How does a small protein cover a patch of oily and aromatic side chains while also accommodating the charges and backbone groups around it? That is the problem posed by this site on an ADP-ribosyl cyclase/cyclic ADP-ribose hydrolase from Fagaceae.

Our target, possibly a single domain of the enzyme: MDFGTGSTSSSFPSTTFGYTYDVFLSFRGEDTRNNFVGHLYTALDNKGIYTFKDDEKLQRGTIIKSELFKAIEESRFAVVILSKDYASSSWCLIELAKIIECMEKTGLTVLPVFHYVDPSDVRHLRGFLKKAFAEHSVRFKDKKDEVKNWRAALVKVAEIAGWDLRDSSKYVTNQSIQGT

Our starting minibinder, 63 residues long: MISLEDFEYVNSINPEVNREAFKRVTGTDDKSSFEEYSDEEREEIVDEAEKLWIEYLIKLIRQ

In silico complex, binder last:
Amino acid sequence: MDFGTGSTSSSFPSTTFGYTYDVFLSFRGEDTRNNFVGHLYTALDNKGIYTFKDDEKLQRGTIIKSELFKAIEESRFAVVILSKDYASSSWCLIELAKIIECMEKTGLTVLPVFHYVDPSDVRHLRGFLKKAFAEHSVRFKDKKDEVKNWRAALVKVAEIAGWDLRDSSKYVTNQSIQGT
Amino acid sequence: MISLEDFEYVNSINPEVNREAFKRVTGTDDKSSFEEYSDEEREEIVDEAEKLWIEYLIKLIRQ
């Protein structure tokens, strides 16, 4: 027994992990819970992949913002399900802004899924996204900087695949999650 | 039931995965024939694409 009885047990490394979750799953429950998201979560769970499923916990008051943000910071991947009404939820946008911050500052790997929405419409805030942000601008008029940051986060997440296409050596959209 | 519109969204997100799923179900890489397949075959293609995408995600996580 080279390490299992002496060094690792004395250090208690399981309480000081650099991350807690393999996947942070961000989604709008009303759009996706009973379909794609349910299937995805079950598949990950069956493979022993530890997934934080944010089932609108902040909105329902079952978690506070600091605990939600810690879960994002302690995740290796964030899977973001961009659906029709995702941007209508300020709770989802608060979450997305933190996910993008971690992507830029700590290297969190962000994997967007465009669930029956056109990535170009997300990037340019067209159609129902335009309507959602018009409503947010009125509803959150005292928080203009925050709404501006939500808008920037949506643009950034929609550009993840497009940014890989602009690599001078590559033109492959599906390589945004390429390990090799 | 999976519509053509739904299939096109899945294809636009993960082109490599979607091409492989189409090939596995239909035996061809030529997605231009998608409209010639039955509703059941189109649904199988989308289901296979979602399965492959999840498998790819799992492989990435386990690296």

Nobody has measured binding here; every structure and outcome is a computed prediction. At the outset, the binder lays its fourth helix across target residues including Phe36, Leu40, Ile49 and Phe77. All swaps are in the binder, and each round builds on the current lead, which only a better variant replaces.

If we put methionine in place of Ile13, arginine in place of Glu50, leucine in place of Ile54 and tyrosine in place of Arg62, do we lose predicted affinity? Yes, it falls sharply. The last three positions had touched the target's Phe36, Leu40 and Lys47. Now no reliable pose emerges, and we cannot single out a culprit.

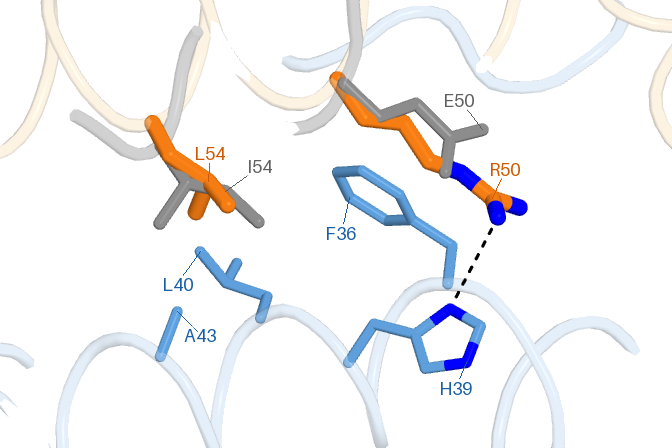
Leucine in place of Ile54 and arginine in place of Glu50, with old side chains gray, new ones orange, and target Phe36, His39 and Leu40 blue. Only one of the repeated predictions is pictured each time, with dashes for its possible hydrogen bonds; some don't hold up in repeat predictions, and the text doesn't count them.

Were the binder to carry aspartate in place of Ile61, how would it fare? Worse than the current lead, by prediction. This fourth-helix isoleucine had nestled among the target's Val23, Ile49 and Phe77. The binder's placement becomes uncertain, plausibly because burying a charge there is costly.

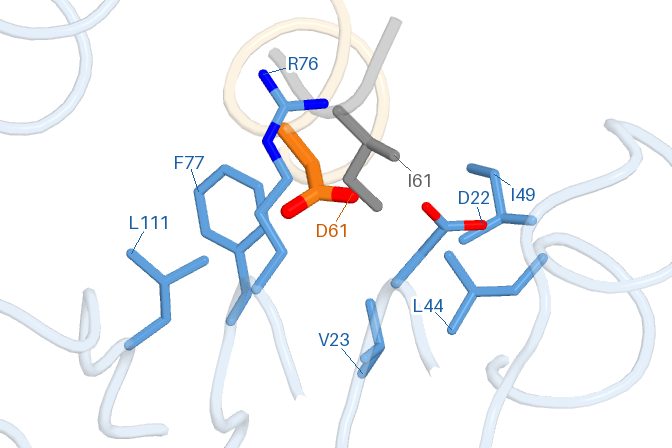
Aspartate in place of Ile61, with target Val23, Ile49 and Phe77.

Which way does modelled affinity move with glycine in place of Tyr9, proline in place of Ile13, phenylalanine in place of Ala21 and histidine in place of Tyr56? It stays about put. None of the old residues had a lasting contact. In a different pose, Gly9 bonds backbone to backbone with target Tyr116 and Pro13 grazes target Pro112 and Leu165, for no net benefit.

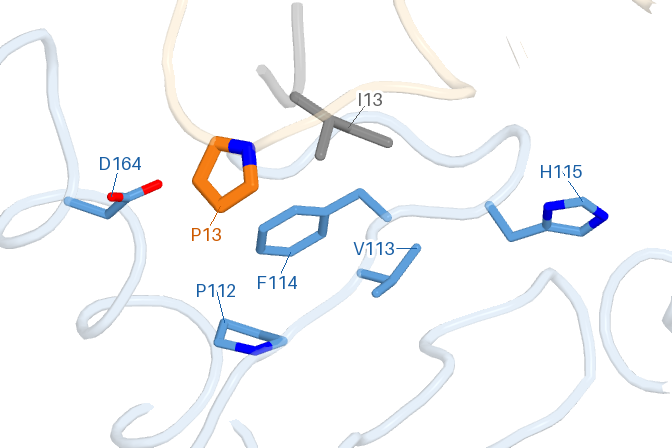
Proline in place of Ile13, with target Pro112, Val113 and Phe114.

Say we engineer lysine in place of Tyr9: gain, loss or no real change in predicted binding? A large gain, and this becomes the current lead. The binder adopts a different pose. Where tyrosine had no consistent partner, Lys9 in the first helix lies against target Tyr116, and their backbones hydrogen-bond. Neither contact needs a charge, so fit may be what matters.

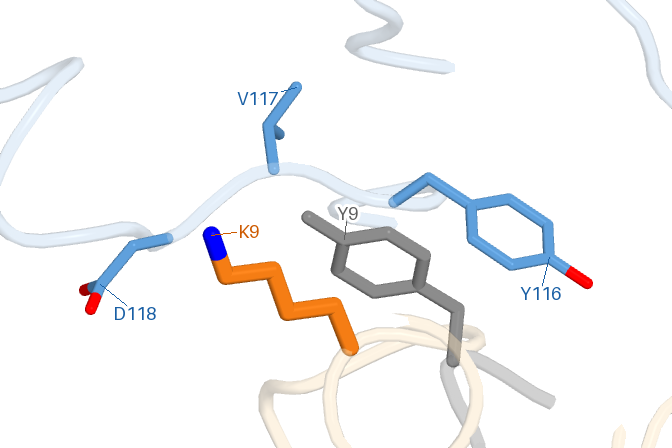
Lysine in place of Tyr9, with target Tyr116, Val117 and Asp118.

With serine in place of Asn14, valine in place of Ile58, glutamine in place of Lys59 and proline in place of Leu60, would the binder lose grip? Yes, its modelled grip loosens greatly. Positions 14 and 59 let go of target Ser169 and Tyr171, while position 58 trades target Ala43 and Lys47 for Leu44. Proline may distort the fourth helix, though this round cannot isolate that.

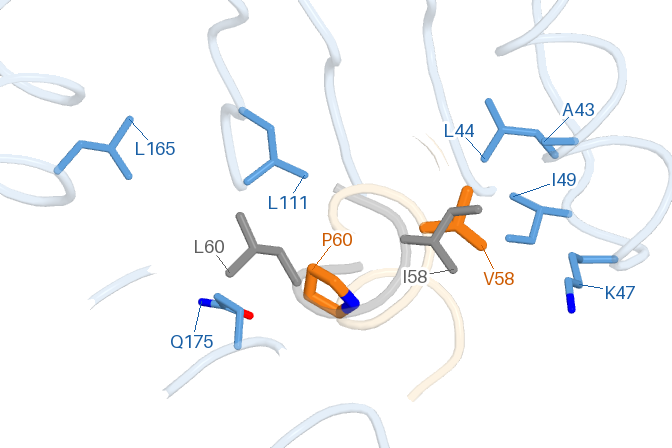
Valine in place of Ile58 and proline in place of Leu60, with target Leu44, Lys47 and Leu111.

Do proline in place of Ser12, lysine in place of Ile13, isoleucine in place of Leu60 and leucine in place of Arg62 make a better or a worse binder? A better one is predicted, and all four carry forward. In the binder's loop, Pro12 exchanges hydrogen bonds for packing against target Phe114 and Pro119, while Lys13 bonds to the target backbone at Ala158 and Ile160. Ile60 settles against target Leu111 and Trp163, and Leu62 removes a positive charge near target Lys47. Any of these may contribute.

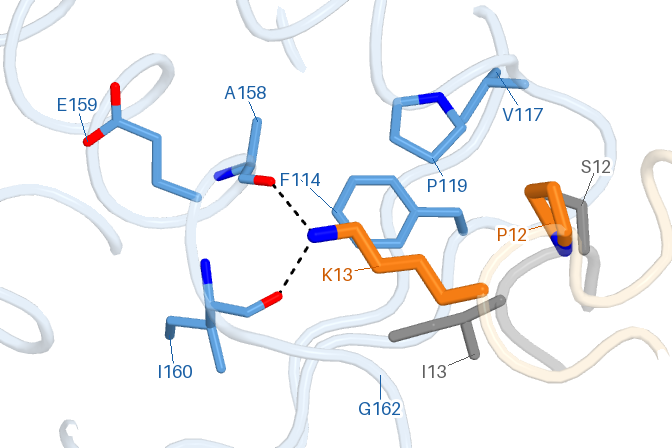
Lysine in place of Ile13 and proline in place of Ser12, with target Phe114, Pro119, Ala158 and Ile160.

If we put asparagine in place of Ile54, do we lose affinity? Yes, predicted affinity falls. From the fourth helix, isoleucine covers the target's Phe36, His39 and Leu40. Asparagine keeps only Leu40, and its polar amide probably suits this greasy spot poorly.

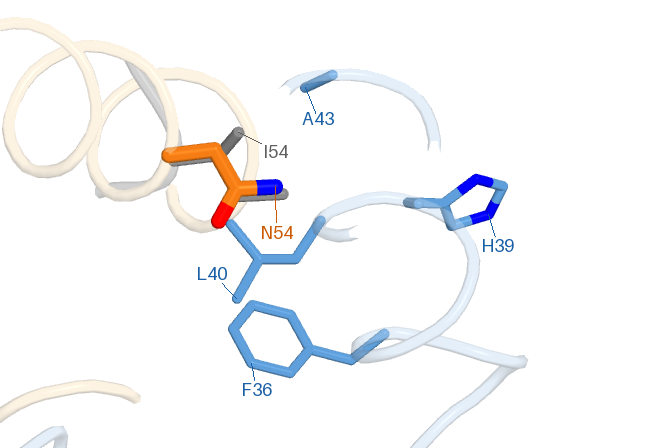
Asparagine in place of Ile54, with target Phe36, His39 and Leu40.

How would the binder fare with alanine in place of Ile54? Far worse than the current lead, the prediction says. A lone methyl group reaches only target Leu40, presumably leaving space unfilled. The binder's Glu43 and Asp47 also lose their salt bridges to target Arg33.

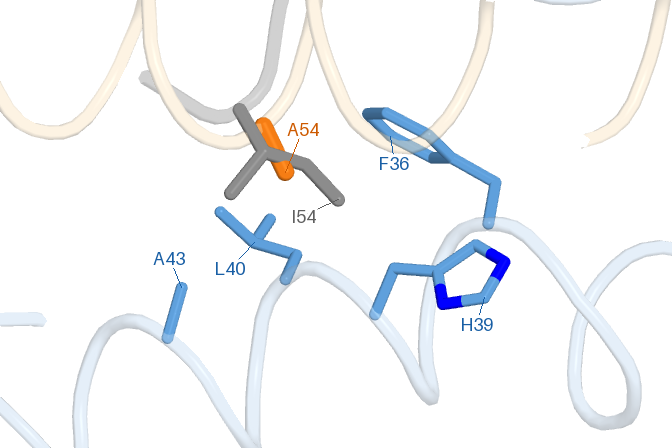
Alanine in place of Ile54, with target Phe36, His39 and Leu40.

Which way does computed affinity move with lysine in place of Glu50? Steeply downward. This fourth-helix glutamate pairs with target Arg33 and hydrogen-bonds to target Tyr116. Reversing its charge probably repels the arginine, and the binder docks differently, with Lys50 finding target Asp22.

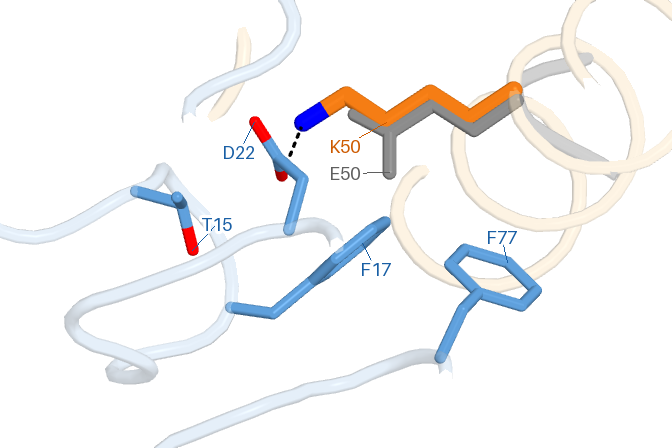
Lysine in place of Glu50, with target Asp22 and Phe77 and the old binder laid onto the new pose.

Say we install lysine in place of Ile54: gain, loss or no real change? A large predicted loss. The pose changes, and position 54 leaves the target's Phe36, His39 and Leu40 for Leu111, suggesting that its original niche resists a charge.

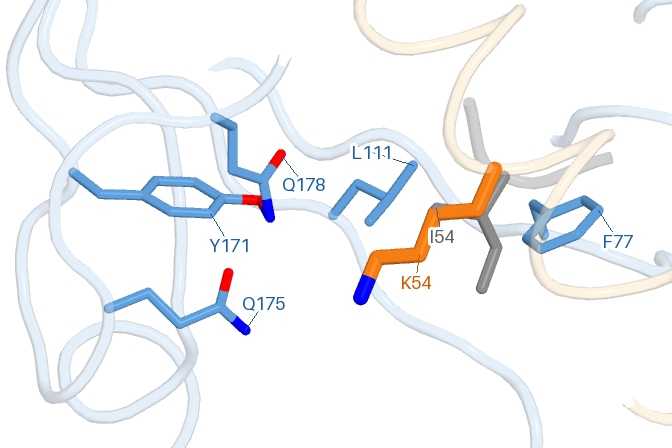
Lysine in place of Ile54, with target Phe77 and Leu111 and the old binder overlaid on the new pose.

With glutamine in place of Lys9, serine in place of Asn14, tryptophan in place of Val17 and arginine in place of Val46, would the binder lose grip? Yes, it is expected to loosen. The first three positions release target Tyr116, Trp163 and Leu165, respectively. Position 46 turns from target Arg33 to bond with Tyr116, apparently too little compensation.

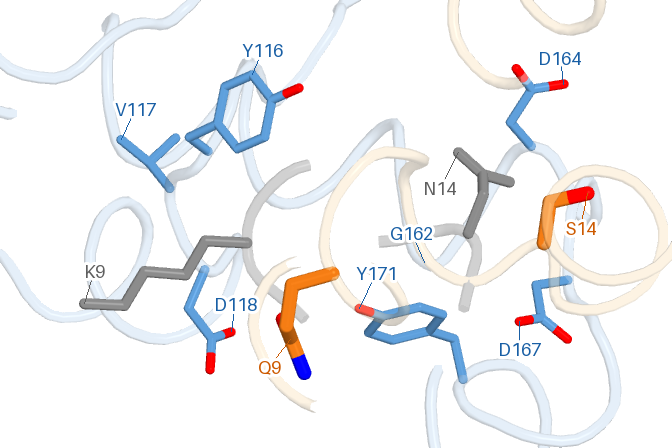
Glutamine in place of Lys9 and serine in place of Asn14, with target Tyr116, Gly162 and Asp164.

Is the binder better or worse with isoleucine in place of Lys13, aspartate in place of Asn14, glutamine in place of Glu50 and histidine in place of Tyr56? Worse, as modelled. Both loop positions lose their hydrogen bonds to the target backbone, neutral Gln50 cannot salt-bridge to target Arg33, and position 56 leaves target Leu165. We cannot apportion the blame.

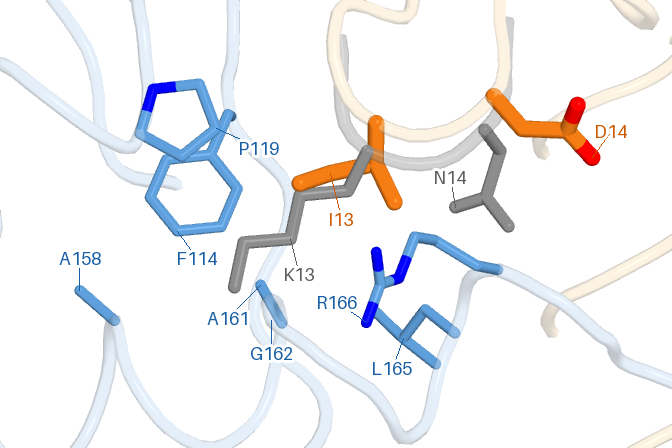
Isoleucine in place of Lys13 and aspartate in place of Asn14, with target Phe114, Leu165 and Arg166.

If we put lysine in place of Leu57, do we lose affinity? Yes, computed affinity drops. This fourth-helix leucine sits among the target's Leu40, Leu111, Val113 and Trp163. In a changed pose, lysine bonds to the backbone of target Lys47 instead, probably sparing its charge from burial.

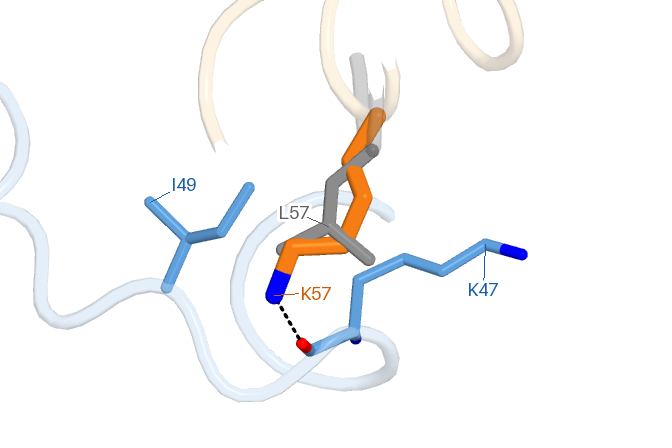
Lysine in place of Leu57, with target Lys47 and Ile49 and the old binder superimposed on the new pose.

Were the binder to carry valine in place of Ile54, how would it compare with the current lead? It is predicted to do worse. One carbon smaller, valine keeps target Phe36 and Leu40 but misses His39, and the binder's Asp47 and Glu50 lose their bridges to target Arg33. Being oily seems insufficient without the reach.

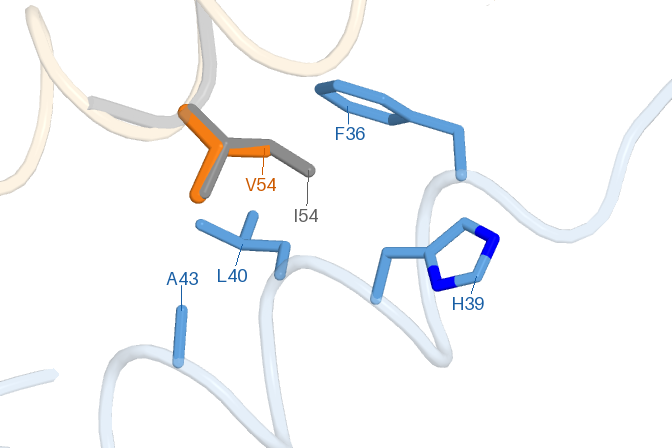
Valine in place of Ile54, with target Phe36, His39 and Leu40.

Where does predicted affinity go with glutamate in place of Lys9, aspartate in place of Asn14, alanine in place of Ile58 and arginine in place of Leu62? Far downward. Glu9 preserves the contacts with target Tyr116, but Asp14 sits near the like charge of target Asp164, Ala58 no longer reaches target Ala43, and salt bridges to target Arg33 break. These may together outweigh Arg62's new bond to the backbone of target Lys47.

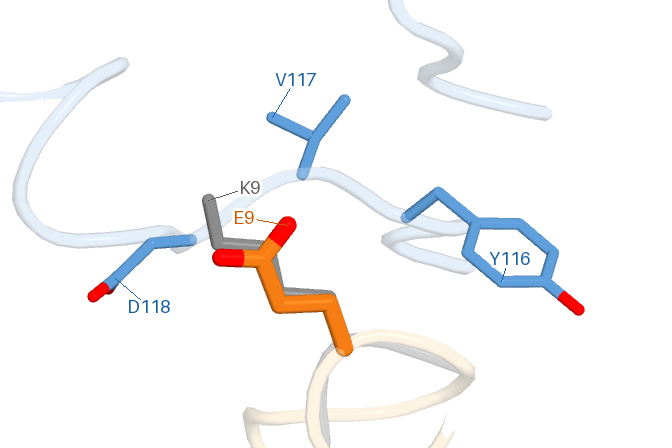
Glutamate in place of Lys9, with target Tyr116, Val117 and Asp118.

Say we engineer phenylalanine in place of Lys9, threonine in place of Pro12, glycine in place of Lys13 and arginine in place of Glu50: gain, loss or neither? A large loss in modelled binding. The loop gives up most of its packing on target Phe114 and Pro119, Phe9 lacks the backbone bond to target Tyr116, and the bridges to target Arg33 vanish. Charge reversal at position 50 is one suspect among several.

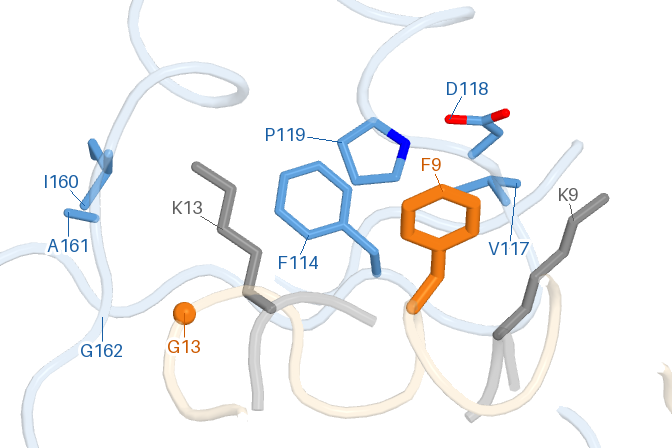
Glycine in place of Lys13 and phenylalanine in place of Lys9, with target Phe114, Pro119 and Gly162.

Would a variant with tyrosine in place of Ile54 lose grip? Yes, its predicted grip loosens. The ring retains target Phe36, His39 and Leu40 and even adds Ala43, so the contacts do not explain this result.

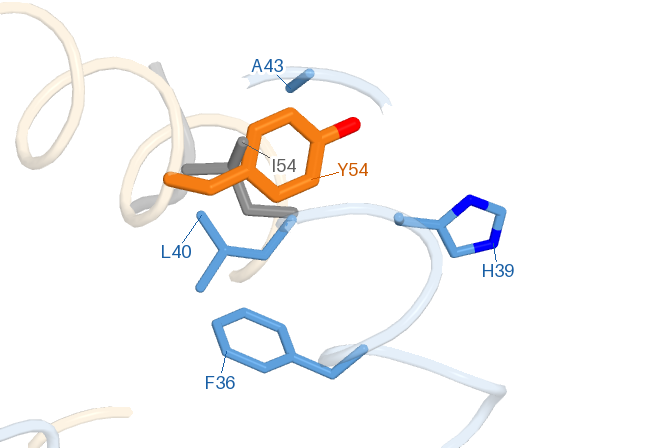
Tyrosine in place of Ile54, with target Phe36, His39, Leu40 and Ala43.

Would you judge that glutamine in place of Trp53 makes a better or a worse binder? A better one, by prediction, and we keep it. The fourth-helix tryptophan rested against target Val113 and Trp163, whereas glutamine only brushes Phe36 and Val113. The binder's Glu50 gains packing against target Arg33. Shedding bulk may let the helix settle, but the contacts give no clear explanation.

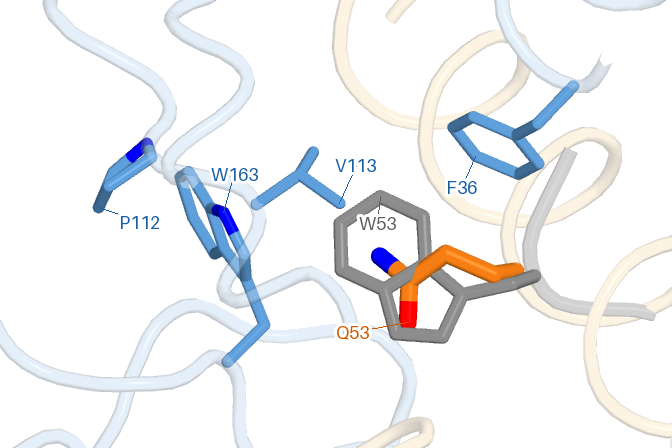
Glutamine in place of Trp53, with target Phe36, Val113 and Trp163.

That variant is the best overall, predicted to bind far better than the start. It carries Lys9, Pro12, Lys13, Gln53, Ile60 and Leu62.

Its sequence: MISLEDFEKVNPKNPEVNREAFKRVTGTDDKSSFEEYSDEEREEIVDEAEKLQIEYLIKIILQ

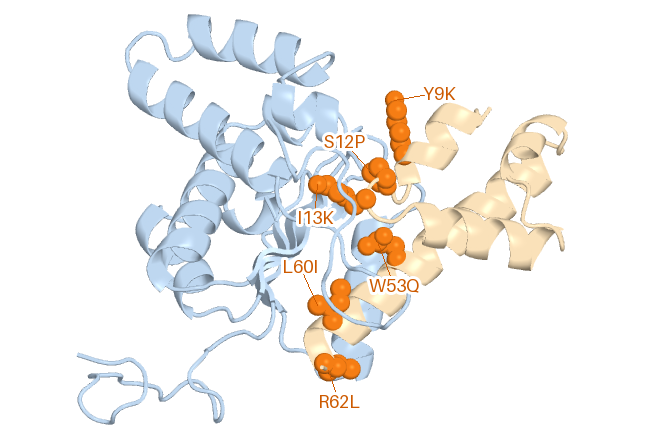
The whole final complex, with the target pale blue, the binder pale orange and side chains that differ from the start as orange spheres.

So what does this target want? The predictions favor a binder helix with an aliphatic face of Ile54, Leu57, Ile58, Ile60, Ile61 and Leu62. At position 54, isoleucine beats the smaller, polar, charged and aromatic alternatives tried, while at 53 glutamine beats tryptophan. Earlier along that helix, they favor acids facing target Arg33: Glu43, Asp47 and the directly tested Glu50.

They also favor a second foothold, with binder Lys9 against target Tyr116, and binder Pro12 and Lys13 against target Phe114 and Pro119, though that pair is tested only alongside other swaps. What they warn against is charge at binder positions 54, 57 and 61, a positive residue at 50, and possibly proline within the binding helix.